# Antibody Fv variants against a single-stranded DNA-binding protein

The target was the single-stranded DNA-binding protein from Burkholderiales: MIDALISGRLYGVAKRGTGKTGNTYTTAKVKVASGSGETLLCSVIAFDEKAQAALLALDDGDSVALSGSLTPKVYEDKNGATRPSLDLVAHAILTAYHVKHKRQAMTGGGDGN

The starting Fv, numbered sequentially along each chain, was: VH: QVQLQESGPGLVKPSETLSLTCTVSGFSVSDYEVHWVRQAPGKGLEWLGVILKDEDTYYNTPFTSRLTISVDTSKNQFSLKLSSVTAADTAVYYCAREDQLPLDHWGQGTLVTVSS VL: EIVLTQSPDFQSVTPKEKVTITCRASQSVYPLLHWYQQKPDQSPKLLIKHADTLESGIPSRFSGSGSGTDFTLTINSLEAEDAATYYCQQGFSNLWTFGQGTKLEIK

Computed backbone of the complex, before any changes:
Amino acid sequence: MIDALISGRLYGVAKRGTGKTGNTYTTAKVKVASGSGETLLCSVIAFDEKAQAALLALDDGDSVALSGSLTPKVYEDKNGATRPSLDLVAHAILTAYHVKHKRQAMTGGGDGN
Amino acid sequence: QVQLQESGPGLVKPSETLSLTCTVSGFSVSDYEVHWVRQAPGKGLEWLGVILKDEDTYYNTPFTSRLTISVDTSKNQFSLKLSSVTAADTAVYYCAREDQLPLDHWGQGTLVTVSS
Amino acid sequence: EIVLTQSPDFQSVTPKEKVTITCRASQSVYPLLHWYQQKPDQSPKLLIKHADTLESGIPSRFSGSGSGTDFTLTINSLEAEDAATYYCQQGFSNLWTFGQGTKLEIK
Repeated sequence: MIDALISGRLYGVAKRGTGKTGNTYTTAKVKVASGSGETLLCSVIAFDEKAQAALLALDDGDSVALSGSLTPKVYEDKNGATRPSLDLVAHAILTAYHVKHKRQAMTGGGDGN
Repeated sequence: QVQLQESGPGLVKPSETLSLTCTVSGFSVSDYEVHWVRQAPGKGLEWLGVILKDEDTYYNTPFTSRLTISVDTSKNQFSLKLSSVTAADTAVYYCAREDQLPLDHWGQGTLVTVSS
Repeated sequence: EIVLTQSPDFQSVTPKEKVTITCRASQSVYPLLHWYQQKPDQSPKLLIKHADTLESGIPSRFSGSGSGTDFTLTINSLEAEDAATYYCQQGFSNLWTFGQGTKLEIK
């Protein structure tokens, strides 16, 4: 198992699903810049209720940091070069949106969002 | 009212490039991912690749060296090019729109035959 | 690559029977598995998304279940128009795959 922290920008919007047992999950995609400057796509699923709510509160292009269980995969691009693809089961979400929201609430008269 | 329509030549010679367009209506090409899927006669569905809203592409591994998927936003069209074709590339080619991970709308498909 | 294996490949069925088709993934796809119906000479049509959620306009005799690696499509009183080929598909990863298909024919 690989535990990782990644940060990037939300691609599109997060989507909630509900299973037959009433358990919910949320899926998302995150564009992540590597240390080489290459952009990778990370497919995210979250089962933790706080992580789901945090993802659903974000809009396309919002900054996000996620921690979770990472499964790296590879595929070959048109030039024969290996390109990574990332799958993440997110356990926790920390975002710049949360920082901006807290600052706005503090300047607007409180900690309420 | 969402519609996708594949078009292109029905016959392509071996070693040449297969070139198809997918013309869409009822949605903007900049708002949805579009996938290409093919089906050889009497066979199952084979995923070829996807183009994302930011024009980034992902191709199925056997096709990475030969496949190009692109978009022309001014024409509301997607394109597929598959180079160096052989008879094994004879198939019905579909374009399909992604909605929350499944493919909710498909074109009617176009048969491309690779033959001398 | 995530391989999806359907069972059976082919089944001859009688109207009003209950029909069950299975799809097994080579690794977990969570509940992110979808089912498509393809009638002869037609494009595939989405039936069930996210393992168990019926697409709008699809008859309630269709249902899906499963998570992880084992998934089932059920037709709870087969009608003649249900003669078709059925495919499962996974799309959590950026590299999508389809099952090989299950063809249902009416006896």

All structures and outcomes here were predictions, with no laboratory measurement behind them.

## The heavy-chain loops and CDR-L2

Step 1 combined heavy-chain K53W with light-chain S93V and underperformed the starting design in silico. In CDR-H2, Lys53 had rested against target Tyr11 and formed a backbone hydrogen bond to it; tryptophan kept only the packing. In CDR-L3, valine met target Lys29 and Ser43 where serine had made only glancing contact, but neighboring light-chain Phe92 lost its backbone bond to target Ser43 and its packing with Ile45 and Asp87. These losses may have outweighed new salt bridges elsewhere. Neither replacement was kept.

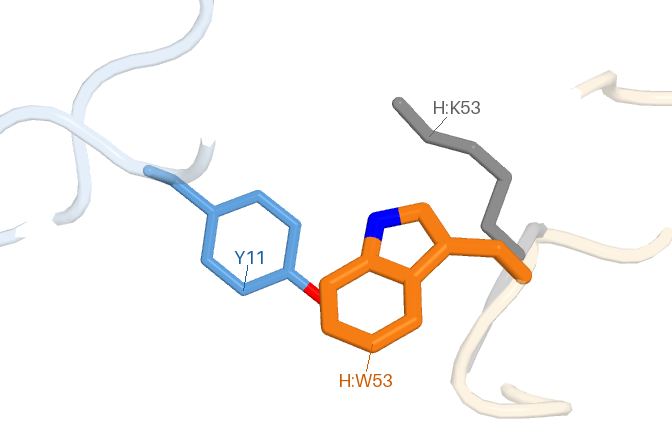
Heavy-chain K53W near target Tyr11, with the old binder laid onto the new pose, the old side chain gray, the new one orange and target residues blue. These views use one predicted model apiece and draw its polar contacts as dashes; only those that persist from model to model count as bonds in the text.

Step 2, heavy-chain Q100D, was predicted to improve binding and became the incumbent, the design on which further replacements were made. This CDR-H3 residue lay against target Lys15 before and after, so the contacts alone did not explain the gain. A negative charge near the lysine plausibly helped, even without a salt bridge.

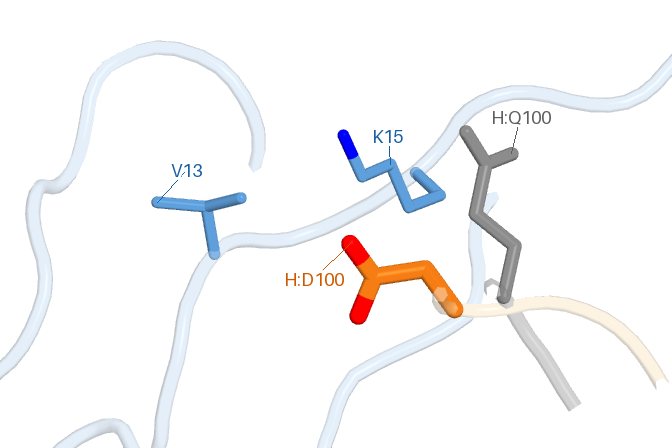
Heavy-chain Q100D beside target Val13 and Lys15.

Light-chain D52S, in step 3, left predicted binding about the same and was not adopted. In CDR-L2, Asp52 had touched target Gly19 and Lys20 and hydrogen-bonded to the Lys20 backbone. Serine only skimmed this stretch, which suggested that those contacts had little net value.

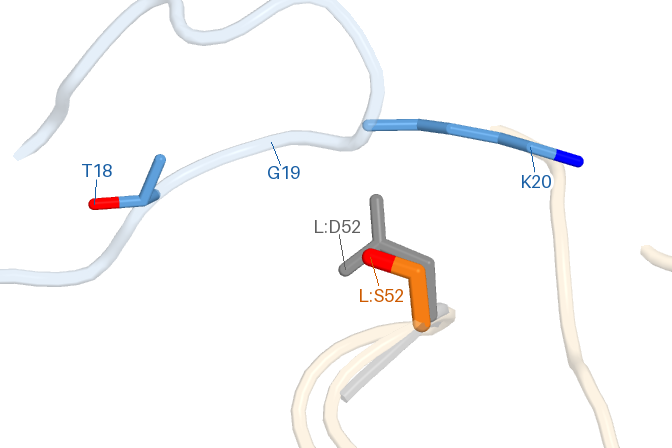
Light-chain D52S near target Thr18, Gly19 and Lys20.

Step 4 paired heavy-chain D54Y and Y59K, both in CDR-H2, and was computed to be strongly unfavorable. Position 54 traded a salt bridge with target Lys31 for packing against Tyr11. Position 59 stayed against target Lys78 and gained a hydrogen bond to its backbone. Removing an acid and adding a base near target lysines probably spoiled the charge match, although the two effects could not be separated. The incumbent stood.

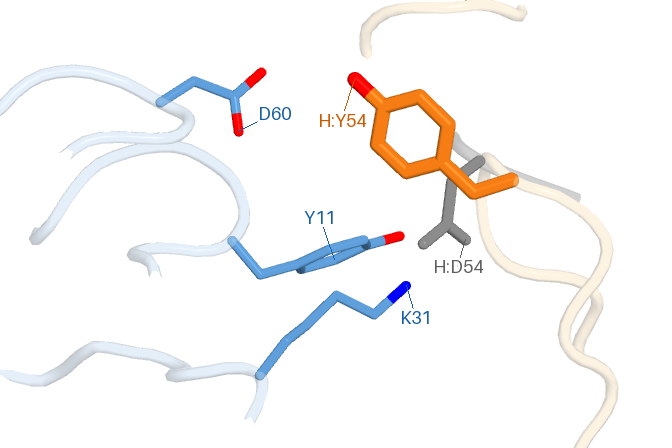
Heavy-chain D54Y among target Tyr11, Lys31 and Asp60.

## The strand surface and target Tyr11

In step 5, heavy-chain Y58D with light-chain F92N and L95F underperformed by a wide margin in silico and was discarded. Heavy-chain Tyr58 had covered target Leu41 and Tyr75, whereas aspartate scarcely reached Tyr75. Light-chain Phe92 had spread across target Ser43, Val44, Ile45 and Asp87, whereas asparagine offered just a hydrogen bond to Ser85. Light-chain position 95 stayed against target Tyr75. The binder also shifted on the target, possibly because the aromatic support at positions 58 and 92 was gone.

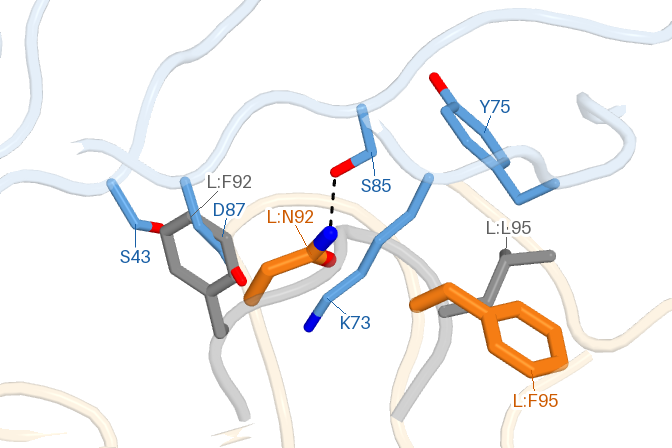
Light-chain F92N and L95F near target Ser43, Lys73, Tyr75, Ser85 and Asp87, with the old binder laid onto the new pose.

Step 6, light-chain L32Y, was expected to reduce affinity sharply and was dropped. In CDR-L1, Leu32 had fitted against target Thr27 and Ile45. Tyrosine could not be placed reliably, so its contacts were unknown. A larger, more polar side chain may have suited the spot poorly, but that remained a guess.

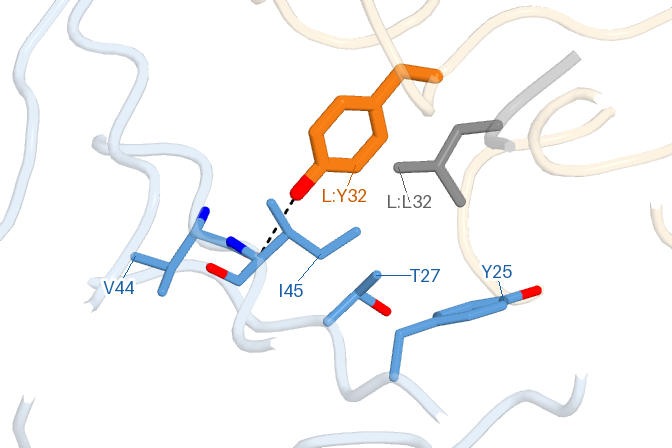
Light-chain L32Y with target Tyr25, Thr27, Val44 and Ile45.

Heavy-chain E33M, the replacement in step 7, was predicted to impair binding severely. Glu33 in CDR-H1 had both touched target Tyr11 and hydrogen-bonded to it. Methionine preserved the packing without the bond, which implied that the carboxylate mattered more than filling the space. Glutamate was retained.

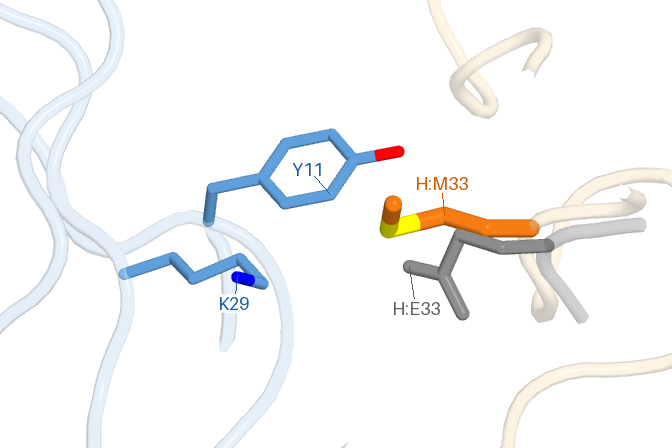
Heavy-chain E33M beside target Tyr11 and Lys29.

## CDR-H2 and the light-chain loops

Step 8 brought together heavy-chain K53T and Y58W with light-chain T53Q, and it outperformed the incumbent in silico. Heavy-chain Thr53 kept the backbone bond and packing with target Tyr11 and added a side-chain hydrogen bond to it. The broader ring of heavy-chain Trp58 extended the contact from target Leu41 and Tyr75 to Arg83 and Ser85. Light-chain Gln53, longer than threonine, hydrogen-bonded to the backbone of target Thr18, previously only grazed.

Hydrogen bonds also appeared from heavy-chain Thr57 to target Arg83, and from the heavy-chain framework to target Lys78. Any of the three replacements could have contributed, and all were carried forward.

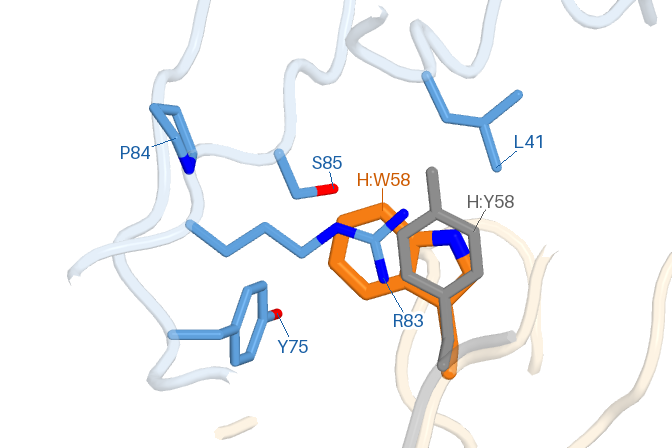
Heavy-chain Y58W with target Leu41, Tyr75, Arg83, Pro84 and Ser85.

Step 9, heavy-chain T53Y plus D100N, was computed to be unfavorable and was not kept. Tyr53 gave up the side-chain bond to target Tyr11 but bonded to target Asp60 and the Gly12 backbone. Asn100 remained against target Lys15 and gained a bond to Thr27. The added contacts did not account for the decline; losing the threonine bond or the charge near Lys15 may have cost more than they returned.

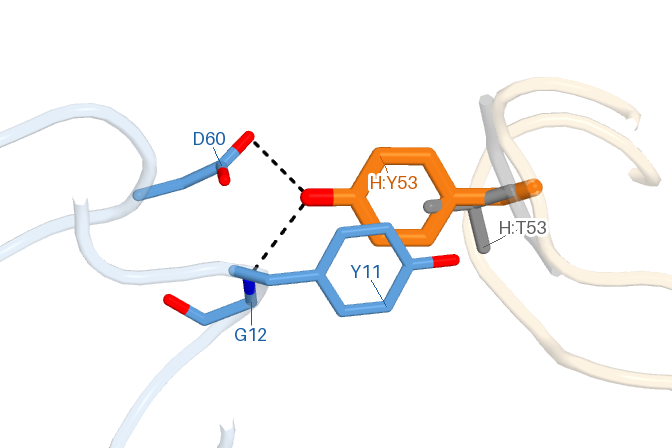
Heavy-chain T53Y near target Tyr11, Gly12 and Asp60.

Heavy-chain T53M joined light-chain Y30F and P31I in step 10, which was expected to reduce affinity. Methionine lacked the hydroxyl with which threonine had bonded to target Tyr11. The CDR-L1 partners were unchanged: target Ile45, Phe47 and Val89 for position 30, and target Tyr25 for position 31. The missing bond was the most visible suspect, though losing proline's rigidity or tyrosine's hydroxyl could also have mattered. The incumbent remained.

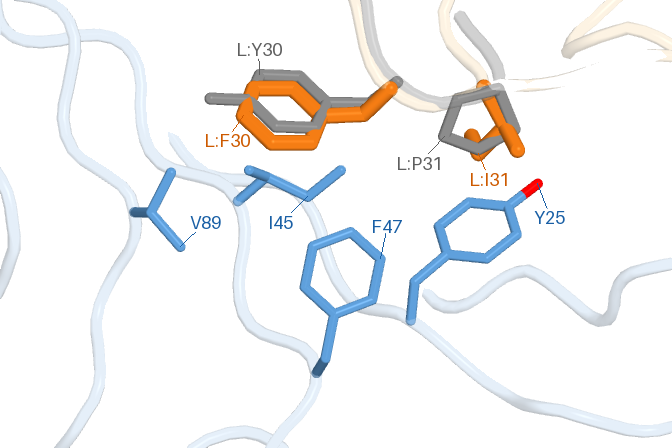
Light-chain Y30F and P31I with target Tyr25, Ile45, Phe47 and Val89.

## CDR-L3 and CDR-L1 along the target strands

Step 11, light-chain L95V, was computed to be roughly neutral. Both side chains leaned on target Tyr75, so a slightly smaller hydrophobic group seemed sufficient there. The incumbent kept its leucine.

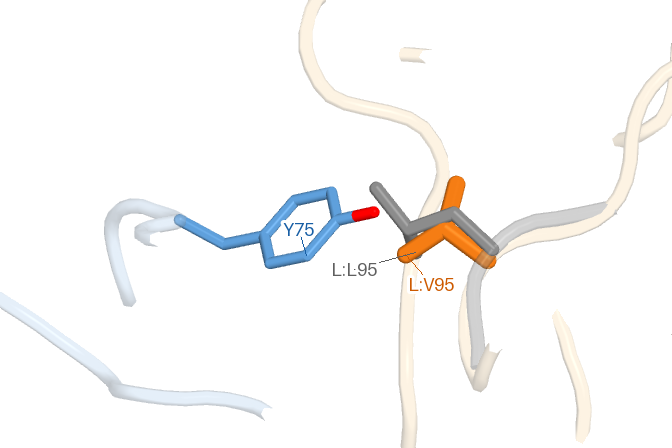
Light-chain L95V beside target Tyr75.

With light-chain F92S, step 12 was predicted to impair binding greatly and was rejected. Serine only brushed target Ser43 and Asp87, forfeiting the backbone bond to Ser43 and the ring's coverage of Val44 and Ile45. Some heavy-chain contacts with target Lys78, Arg83 and Ser85 disappeared too, while packing arose elsewhere. Unlike step 5, this step isolated Phe92, and it pointed to the ring as an anchor on the strand surface.

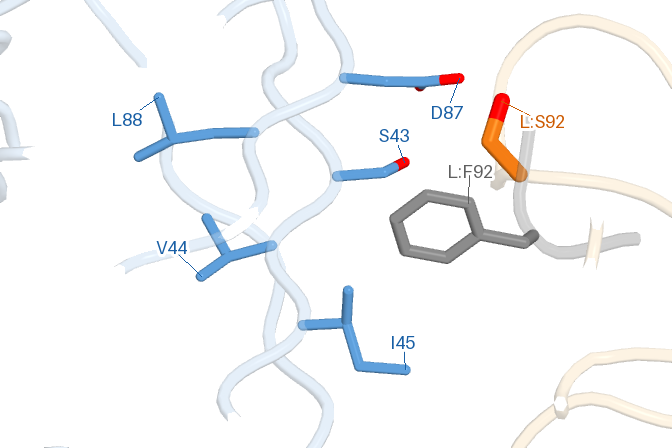
Light-chain F92S with target Ser43, Val44, Ile45, Asp87 and Leu88.

Step 13 introduced heavy-chain T53D and light-chain S93E, and the pair underperformed badly in silico. Heavy-chain Asp53 preserved threonine's contacts with target Tyr11 but sat close to target Asp60. Light-chain Ser93 had by then been hydrogen-bonding to target Lys73 and Tyr75; glutamate instead made a salt bridge with Lys73 while approaching target Asp87. Each new acid thus faced another acid, and repulsion at either site could have outweighed the bridge. Both were dropped.

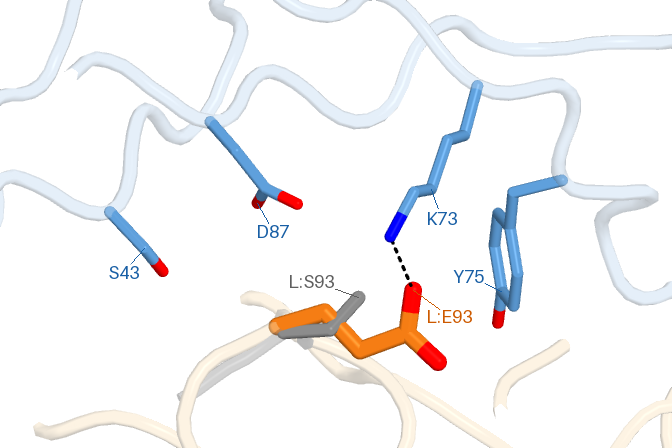
Light-chain S93E among target Ser43, Lys73, Tyr75 and Asp87.

In step 14, heavy-chain Y59S with light-chain L32F and N94D was expected to reduce affinity substantially. Heavy-chain position 59 lost its contact with target Lys78, while light-chain Phe32 kept target Thr27 and Ile45 and added Tyr25. Light-chain Asn94 had hydrogen-bonded to target Ser43, Ser85 and the Leu41 backbone, but aspartate, whose charged side chain cannot donate a hydrogen bond, hardly engaged even Ser85. The salt bridge from heavy-chain Asp56 to target Arg83 also vanished. No single replacement could be blamed, and none was kept.

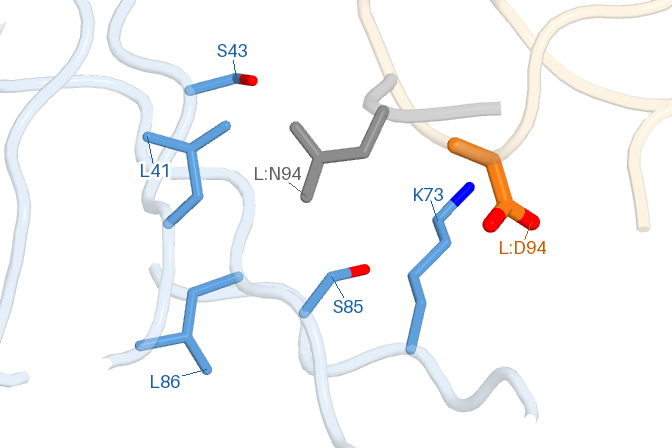
Light-chain N94D near target Leu41, Ser43, Lys73, Ser85 and Leu86.

Step 15 made light-chain Y30L alone and was computed to be unfavorable. Leucine still met target Ile45 and Phe47 but no longer reached Val89. An aromatic ring apparently spanned this hydrophobic patch better, and tyrosine stayed.

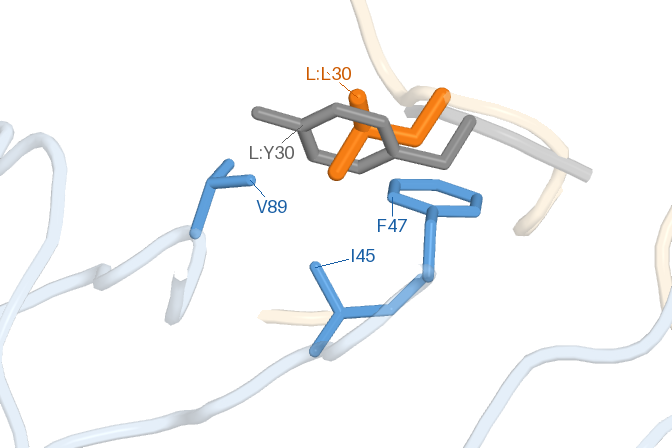
Light-chain Y30L with target Ile45, Phe47 and Val89.

Light-chain Q27E and N94L, in step 16, were expected to enhance affinity and entered the incumbent. In CDR-L1, Glu27 turned a marginal contact with target Lys73 into a salt bridge, without the close approach to Asp87 seen for light-chain Glu93. Leu94 surrendered asparagine's hydrogen bonds and instead bonded through its backbone to target Tyr75.

Other light-chain residues gained bonds to target Lys20, Tyr25 and Asp87, while heavy-chain Trp58 lost contact with target Tyr75. The salt bridge was a plausible source of the gain, but whether leucine helped or was merely tolerated was unresolved.

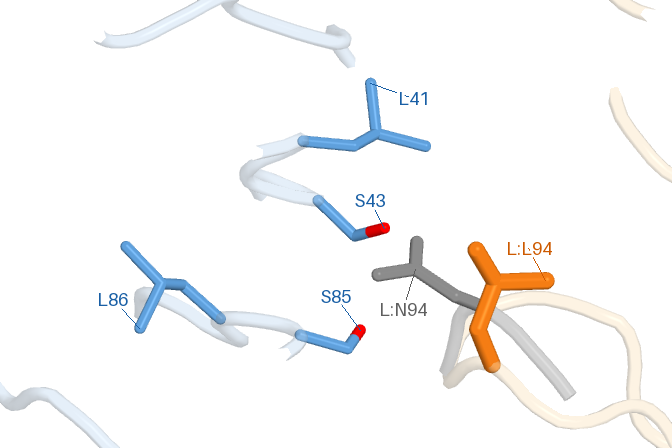
Light-chain N94L near target Leu41, Ser43, Ser85 and Leu86.

Step 17 combined heavy-chain W58Y with light-chain L94V and L95P and was predicted to impair binding. Heavy-chain Tyr58 kept target Arg83 and exchanged Ser85 for Leu41 and Tyr75. Both light-chain positions lost their backbone bonds to target Tyr75; Val94 still touched it, but Pro95 had no stable partner. Proline lacks a backbone NH and restricts loop shape, so it may have disturbed CDR-L3, though it was not tested alone. Heavy-chain framework bonds to target Lys78 were also lost, and the incumbent stood.

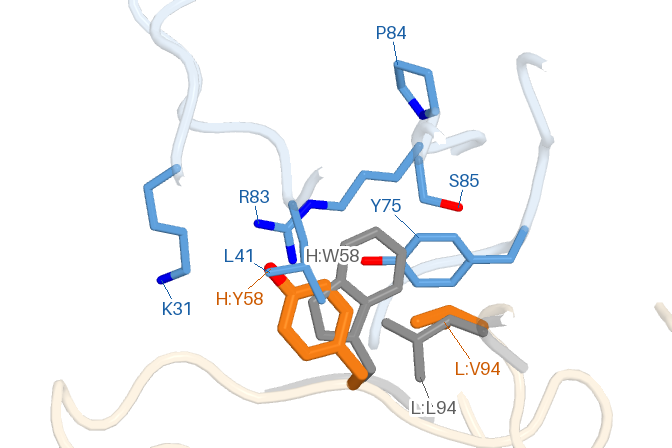
Heavy-chain W58Y and light-chain L94V with target Lys31, Leu41, Tyr75, Arg83, Pro84 and Ser85.

## The whole interface

The best design overall came from step 16. It carried heavy-chain K53T, Y58W and Q100D with light-chain Q27E, T53Q and N94L. It far outperformed the start in silico, and its interface was modelled with confidence.

Its sequence was: VH: QVQLQESGPGLVKPSETLSLTCTVSGFSVSDYEVHWVRQAPGKGLEWLGVILTDEDTWYNTPFTSRLTISVDTSKNQFSLKLSSVTAADTAVYYCAREDDLPLDHWGQGTLVTVSS VL: EIVLTQSPDFQSVTPKEKVTITCRASESVYPLLHWYQQKPDQSPKLLIKHADQLESGIPSRFSGSGSGTDFTLTINSLEAEDAATYYCQQGFSLLWTFGQGTKLEIK

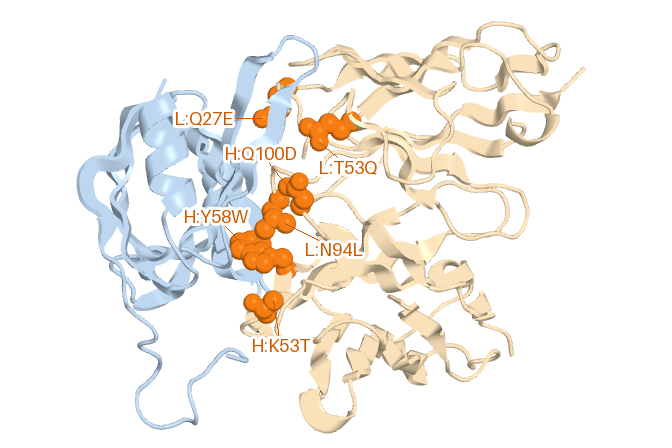
The final complex, with the target pale blue, the binder pale orange and side chains that differ from the start as orange spheres.

On the light chain, the predictions favored hydrophobic coverage of the surface around target Ile45: aromatic rings at positions 92 and 30, and leucine at 32. Single replacements supported each of these. Light-chain position 95 accepted leucine or valine against target Tyr75, and position 52 accepted aspartate or serine.

On the heavy chain, they favored Glu33 for its bond to target Tyr11 and Asp100 beside target Lys15. Evidence from combined replacements was less certain, but it supported heavy-chain Thr53 at target Tyr11, Asp54 at target Lys31 and Trp58 at target Arg83 and Ser85. It likewise supported light-chain Glu27 at target Lys73 together with Leu94, a small polar Ser93, and Gln53 reaching target Thr18.

The predictions argued against shrinking the light-chain aromatic anchors, putting tyrosine at light-chain position 32 and removing well-paired acids. More tentatively, they disfavored proline at light-chain position 95 and new acids beside target Asp60 or Asp87. Added negative charge appeared to suit this target where it faced a lysine and stayed clear of the target's own carboxylates.